# A nanobody against the helix and loop surface of an acyl carrier protein

The nanobody (VHH) covered a largely nonpolar helical face of an actinomycete acyl carrier protein, along with an adjoining acidic loop. All structures and outcomes were computed, with no assay behind any of them.

Target: MTQMNDNAPATRTLREEELTARVKDTVIAVLELDISREQLTEDTSLYSSFLGMDSMTLLHLLVTLEQEFGIEIDDEDVMNAEMKKVGSLIDLVGRLVVRDGAR

Starting nanobody: QVQLVESGGGLVQAGGSLRLSCAVSGRISRNLLVGWFRQAPGKEREFVAGIAWRPGFTYVADSAKGRFTISRDNAKNSVYLQMDSLKPEDTALYYCAAADVRTIFNIEDPSEFDYWGQGTQVTVSS

Predicted starting complex, target first:
Amino acid sequence: MTQMNDNAPATRTLREEELTARVKDTVIAVLELDISREQLTEDTSLYSSFLGMDSMTLLHLLVTLEQEFGIEIDDEDVMNAEMKKVGSLIDLVGRLVVRDGAR
Amino acid sequence: QVQLVESGGGLVQAGGSLRLSCAVSGRISRNLLVGWFRQAPGKEREFVAGIAWRPGFTYVADSAKGRFTISRDNAKNSVYLQMDSLKPEDTALYYCAAADVRTIFNIEDPSEFDYWGQGTQVTVSS
Repeated sequence: MTQMNDNAPATRTLREEELTARVKDTVIAVLELDISREQLTEDTSLYSSFLGMDSMTLLHLLVTLEQEFGIEIDDEDVMNAEMKKVGSLIDLVGRLVVRDGAR
Repeated sequence: QVQLVESGGGLVQAGGSLRLSCAVSGRISRNLLVGWFRQAPGKEREFVAGIAWRPGFTYVADSAKGRFTISRDNAKNSVYLQMDSLKPEDTALYYCAAADVRTIFNIEDPSEFDYWGQGTQVTVSS
């Protein structure tokens, strides 16, 4: 029997939670932050003095995200995403995972 | 497995300009980081500028800011250092160097770069 009520929103919600967690963990690891995933909110500015982001660290973060998710993040992707907040980064990665057929 | 060949050095008067080229060949990847270093007689190698093969990432040493510009031409697999407003203190042997960005934690540290060209001489007369 074909299950017509398999709920894509519930599957997407679990996948979205897993993706969010993976992105946050990557940020914490690359920036060597002494905080929990819950303390790194989506509204946190990527350029806040708390995070200590500089251009070299941003480059490392992008390369690490590409490896973690099997995606390619080009300058158009970064520019279009207006990489200001952690939430913007999560959204970018989520779109690129779908575009690139990644996990 | 990356080879680097510098060109464009020469003699120029103070206030003048030169453009250095670094032809990159071999296995080029998105993770490649290319830097220019220079070494004046009796001094250590000094970072000048760097550019990642990934677009949008350039780095310029304080001593070069406002005077030097680094750029890349993907069609020619080349990295350029445009040097303007040259000073006698810029006289040095200029090296192109490369590494995988994932192993670079201090871009100004030449020991972190794995591949080096043979250098091109820049001489700025007073």

Residues are numbered sequentially along each chain, not by an antibody scheme. Each round mutated the template, the best design up to that point, and was compared with it.

## CDR1 and CDR2 across the helix and loop

Round 1 combined R30Y in CDR1 with F57M in CDR2, which the model indicated probably lowered affinity. Binder Arg30 had formed salt bridges with target Glu66 and Asp74, while binder Phe57 had rested against target Leu58, Leu59 and Leu62. The variant could not be placed reliably, and neither mutation could be singled out.

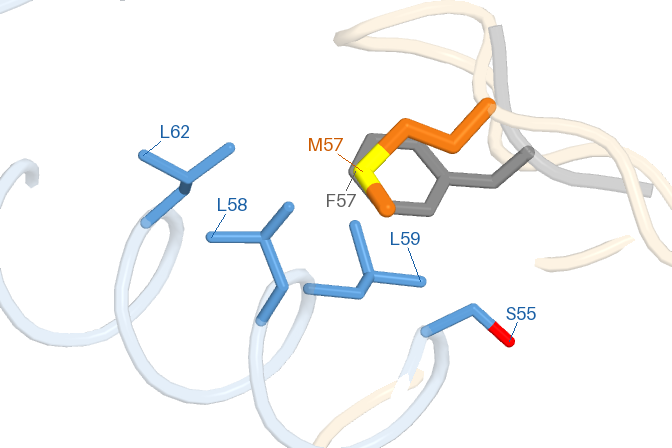
F57M beside target Ser55, Leu58, Leu59 and Leu62, with the old side chain gray, the new one orange and target residues blue. The close-ups each come from a single predicted structure, whose polar contacts are dashed; the text counts only contacts that most of the models share.

In round 2, the predicted verdict on R54W in CDR2 was greatly reduced binding. The arginine had lain along target Leu59 and Leu62, paired with Glu66 and hydrogen-bonded to the Ile73 backbone. No dependable pose emerged; tryptophan's bulk or the uncompensated loss of those polar bonds may have been responsible.

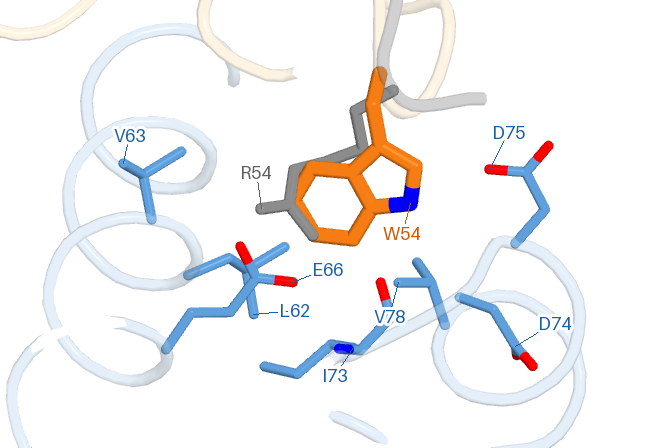
R54W near target Leu62, Glu66, Ile73 and Asp74.

## CDR3 on the helix and arginines at the acidic edge

Round 3 introduced R102L in CDR3, and the variant was probably the stronger binder. Arginine had touched only target Val63, whereas leucine also met His60. A compact nonpolar side chain appeared to suit this patch better than a long charged one. R102L entered the template.

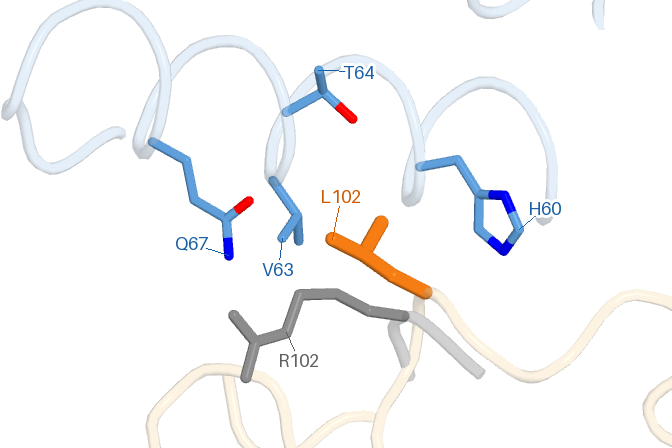
R102L with target His60, Val63, Thr64 and Gln67.

For round 4's variant, R54T with N106G, binding was expected to be far weaker than the template's. Threonine could not reproduce binder Arg54's salt bridge to target Glu66. Asn106 in CDR3 had made no lasting contact, although glycine might have loosened that loop. With the pose uncertain, the cause remained unresolved.

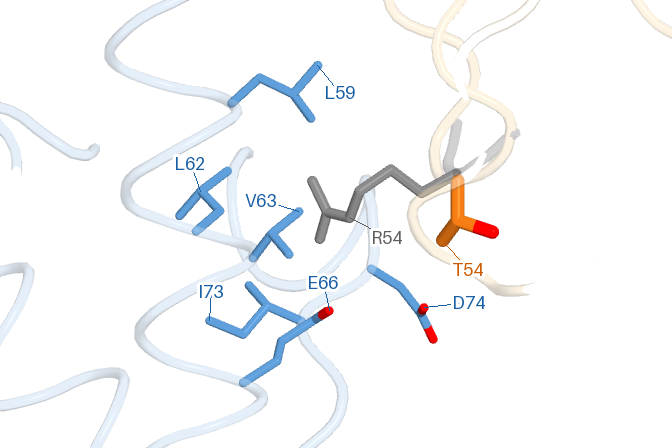
R54T, laid onto the earlier design's pose, near target Leu59, Leu62, Glu66 and Ile73.

According to the model, R30L in round 5 probably lowered affinity sharply. Binder Arg30 had paired with target Glu66, Glu72 and Asp74 and hydrogen-bonded to the Ile73 backbone. Leucine held none of these, suggesting that this acidic cluster called for a long, positive side chain.

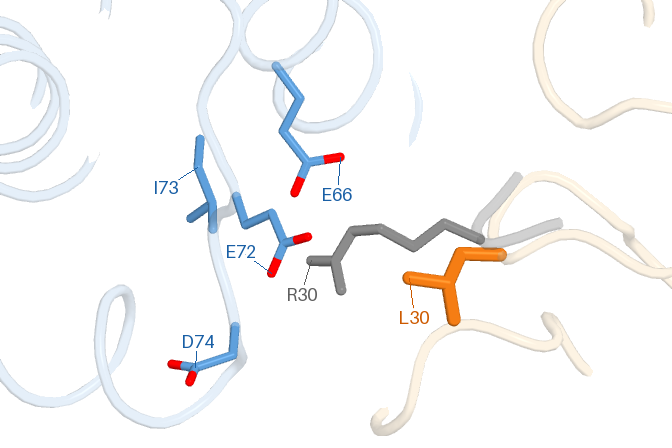
R30L facing target Glu66, Glu72, Ile73 and Asp74.

## CDR2 and CDR3 along the helical face

The computed verdict on Y59T in CDR2, in round 6, was reduced binding. The tyrosine had covered target Ser55, Met56 and Leu59 and hydrogen-bonded to the Ser55 backbone. Threonine seemed too small and polar to stay engaged, and binder Phe57 traded target Leu58 and Leu62 for Ser55 and Met56.

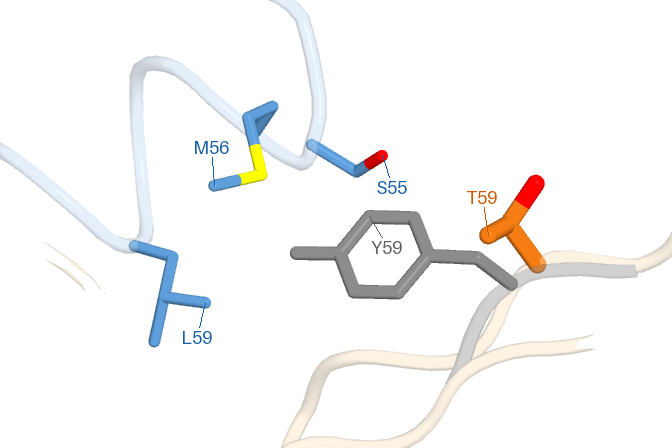
Y59T beside target Ser55, Met56 and Leu59.

Round 7's Y59I variant was probably about as good a binder as the template. Isoleucine gave up the hydrogen bond but still met target Ser55 and Met56, implying that nonpolar coverage mattered more than the hydroxyl. The template kept tyrosine.

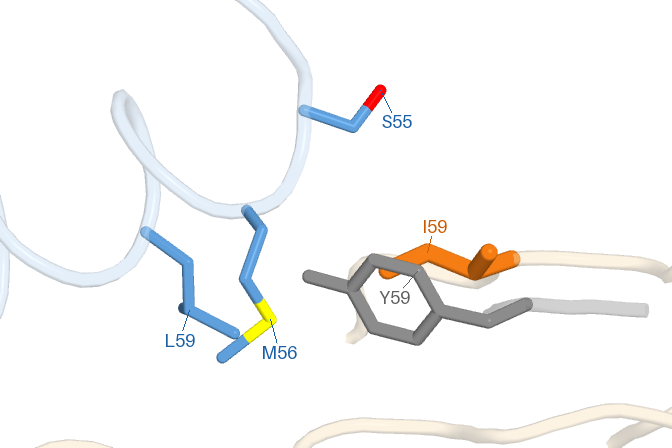
Y59I with target Ser55, Met56 and Leu59.

With L102T in round 8, binding was expected to be weaker. Threonine still contacted target His60 and Val63 and added a backbone hydrogen bond to His60. However, binder Val101 and Ile104 lost their own backbone bonds to that histidine, and binder Arg30 lost target Asp74. The smaller, polar residue may have changed how CDR3 sat.

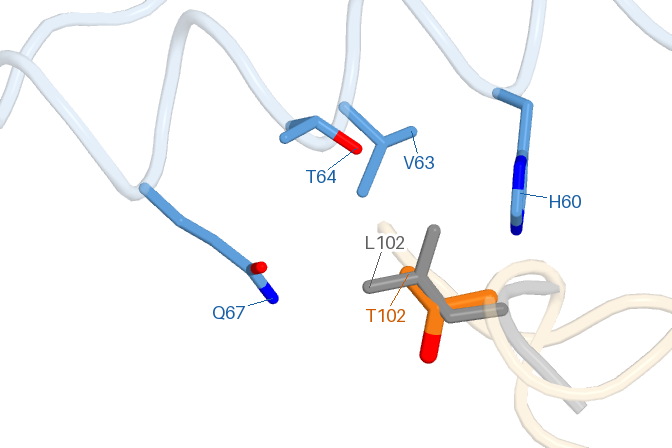
L102T near target His60, Val63, Thr64 and Gln67.

## The junction of helix and loop

Round 9 paired N31H in CDR1 with R54T, which by the model's account probably boosted affinity greatly. Binder Asn31 had only grazed target Val63 and Gln67; histidine settled against both and hydrogen-bonded to Glu66. Binder Thr54 gave up the arginine's contacts and rested on target Asp74. Given round 4, the histidine plausibly compensated at Glu66, although neither mutation was tested alone. Both were carried forward.

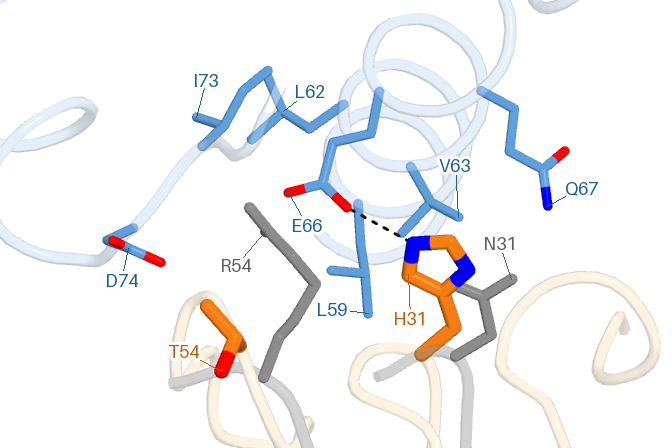
N31H and R54T with target Val63, Glu66, Gln67 and Asp74.

In round 10, the predicted verdict on P55M in CDR2 was improved binding. Proline had touched target Leu59, Asp75 and Val78. Methionine kept Leu59 and reached Leu62, Val63, Glu66 and Ile73, apparently filling nonpolar space once occupied by binder Arg54. Binder Thr54 also gained a hydrogen bond between its backbone and that of target Asp75. P55M joined the template.

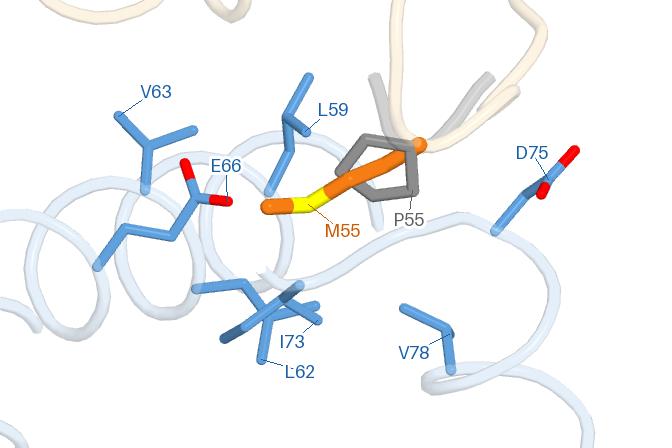
P55M among target Leu59, Leu62, Val63, Glu66 and Ile73.

Round 11's R30N variant was probably a weaker binder than the template. Asparagine merely brushed target Glu72, losing the arginine's salt bridges and its bond to the Ile73 backbone. Polarity without charge or reach seemed insufficient.

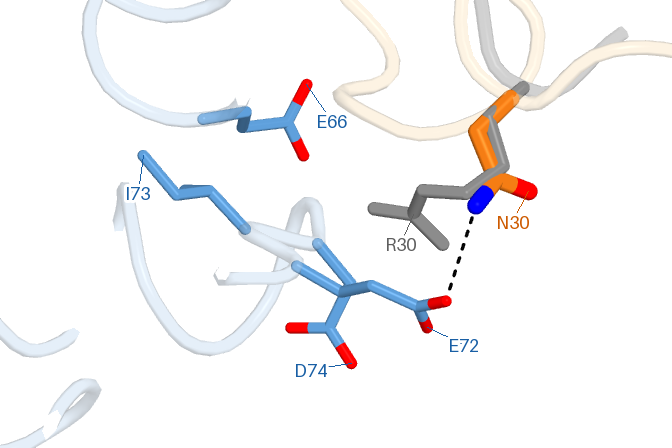
R30N opposite target Glu66, Glu72, Ile73 and Asp74.

For M55L in round 12, binding was expected to be on par with the template's. Leucine retained target Leu59, Leu62 and Ile73, exchanging Val63 and Glu66 for Asp74. Either aliphatic side chain appeared able to fill the site, and methionine stayed.

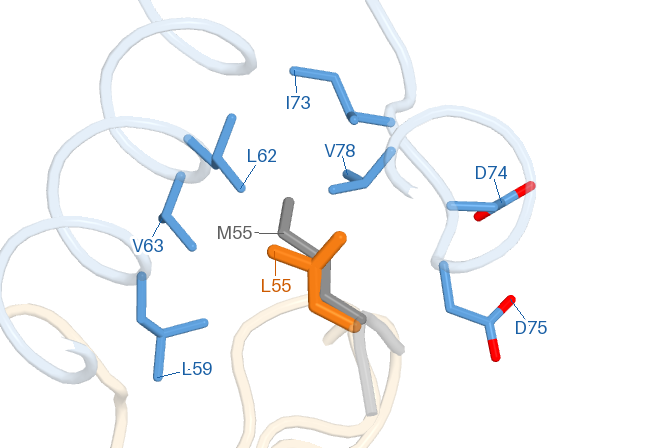
M55L among target Leu59, Leu62, Ile73 and Asp74.

## The surface around target Met56 and His60

Round 13 combined Y59R with F105Q in CDR3, and in the model this probably lowered affinity. Arginine barely reached target Met56, losing the tyrosine's bonds to Ser55, and glutamine did not maintain the phenylalanine's contact with His60. Binder Val101 and Leu102 also lost that histidine. Both mutations replaced aromatic rings with flexible polar groups, but their effects could not be separated.

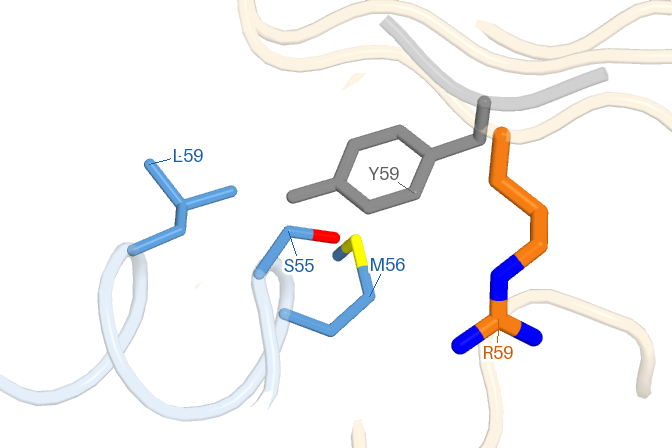
Y59R near target Ser55, Met56 and Leu59.

The computed verdict on V101L in CDR3, in round 14, was greatly reduced binding. Leucine kept target Leu59 and Val63 but lost both valine's packing against His60 and its backbone hydrogen bond there. Binder Leu102 and Ile104 lost target His60 and Met56, respectively. The larger side chain may have pushed CDR3 out of position.

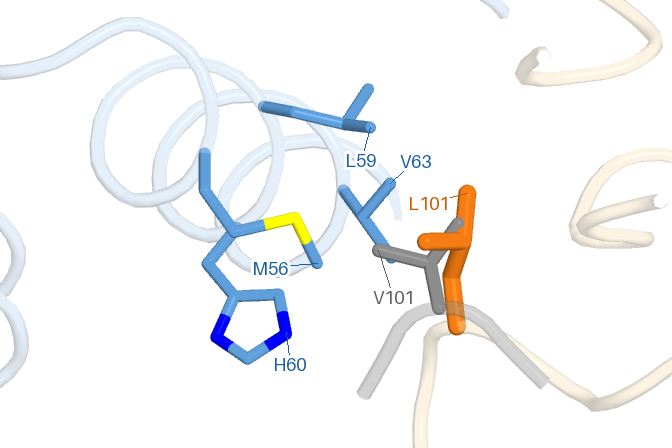
V101L with target Met56, Leu59, His60 and Val63.

## CDR1 and the two ends of the interface

Round 15 combined R30N with Y59D, giving what was probably a far weaker binder. Binder Asn30 again only skimmed target Glu72, and binder Asp59 kept none of the tyrosine's contacts with target Ser55, Met56 and Leu59. The predicted loss exceeded that of R30N alone, suggesting that a short acidic residue suited this largely nonpolar patch poorly.

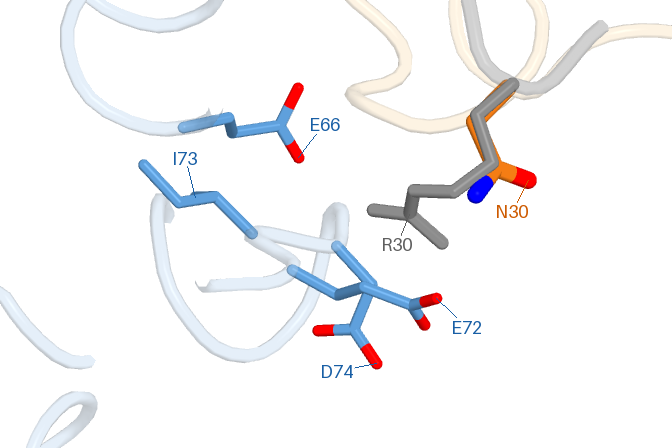
R30N beside target Glu66, Glu72, Ile73 and Asp74.

For L33Y in CDR1, in round 16, weaker binding was expected. Leucine had lightly touched target Met56, whereas tyrosine lay against Leu59. Meanwhile, binder Tyr59 lost target Leu59 and a hydrogen bond to Ser55, and binder Leu102 lost target His60. The added ring may have crowded existing contacts.

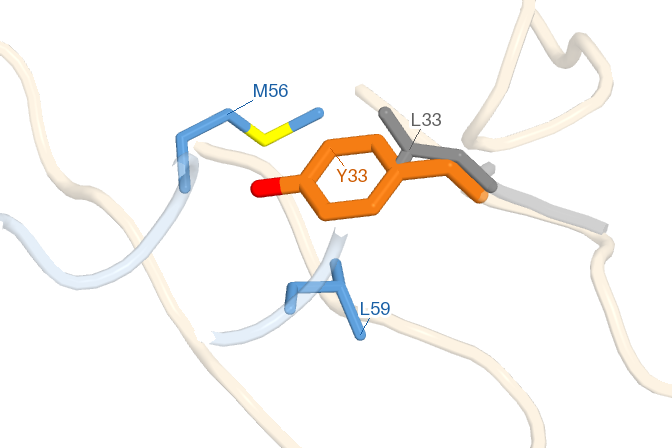
L33Y near target Met56 and Leu59.

Round 17 introduced L102F and I104F in CDR3, which, per the model, probably lowered affinity. Binder Phe102 left target His60 and Val63 for Gln67. Binder Phe104 leaned on target His60 but lacked the isoleucine's backbone bond to it and its contact with Met56. The rings may have been too bulky together, though neither was tested separately.

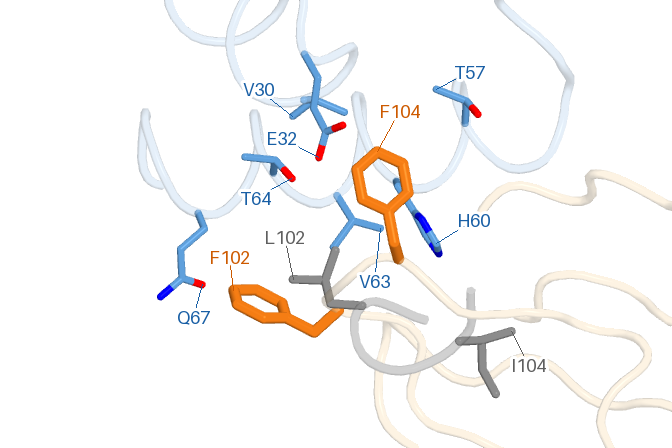
L102F and I104F near target Thr57, His60, Val63, Thr64 and Gln67.

## The complete interface

The best design was the round 10 template, carrying N31H, R54T, P55M and R102L. It was predicted to bind far better than the starting nanobody, and its interface was modelled with confidence.

Final nanobody: QVQLVESGGGLVQAGGSLRLSCAVSGRISRHLLVGWFRQAPGKEREFVAGIAWTMGFTYVADSAKGRFTISRDNAKNSVYLQMDSLKPEDTALYYCAAADVLTIFNIEDPSEFDYWGQGTQVTVSS

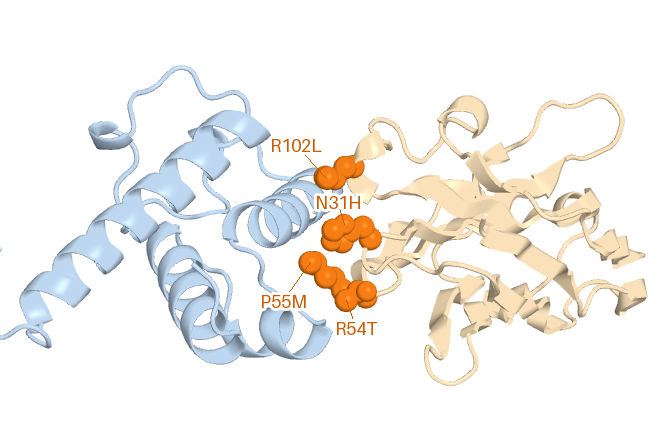
The final complex, with the target pale blue, the binder pale orange and side chains that differ from the start as orange spheres.

At the target's acidic edge, the predictions favored arginine at binder position 30, spanning Glu66, Glu72 and Asp74. They also favored His31 and Thr54 as a pair, with the histidine bonding to target Glu66. The binder's framework Arg72 formed a further, untested salt bridge to target Asp75.

Along the helix, the predictions favored nonpolar side chains of fitting size: methionine or leucine at binder position 55 against target Leu59, Leu62 and Ile73, and tyrosine or isoleucine at binder position 59 over target Ser55 and Met56. Around target His60 and Val63, they favored binder Val101 and Leu102, with the backbone bonds from Val101 and Ile104 to the histidine intact. Binder Phe57, Ile104 and Phe105 completed this face, but were changed only in pairs with other mutations.

On the binder, the predictions argued against neutral residues at position 30, small polar ones at 59 and 102, and added bulk at 33 and 101, at 54 as tryptophan, or at 102 and 104 together.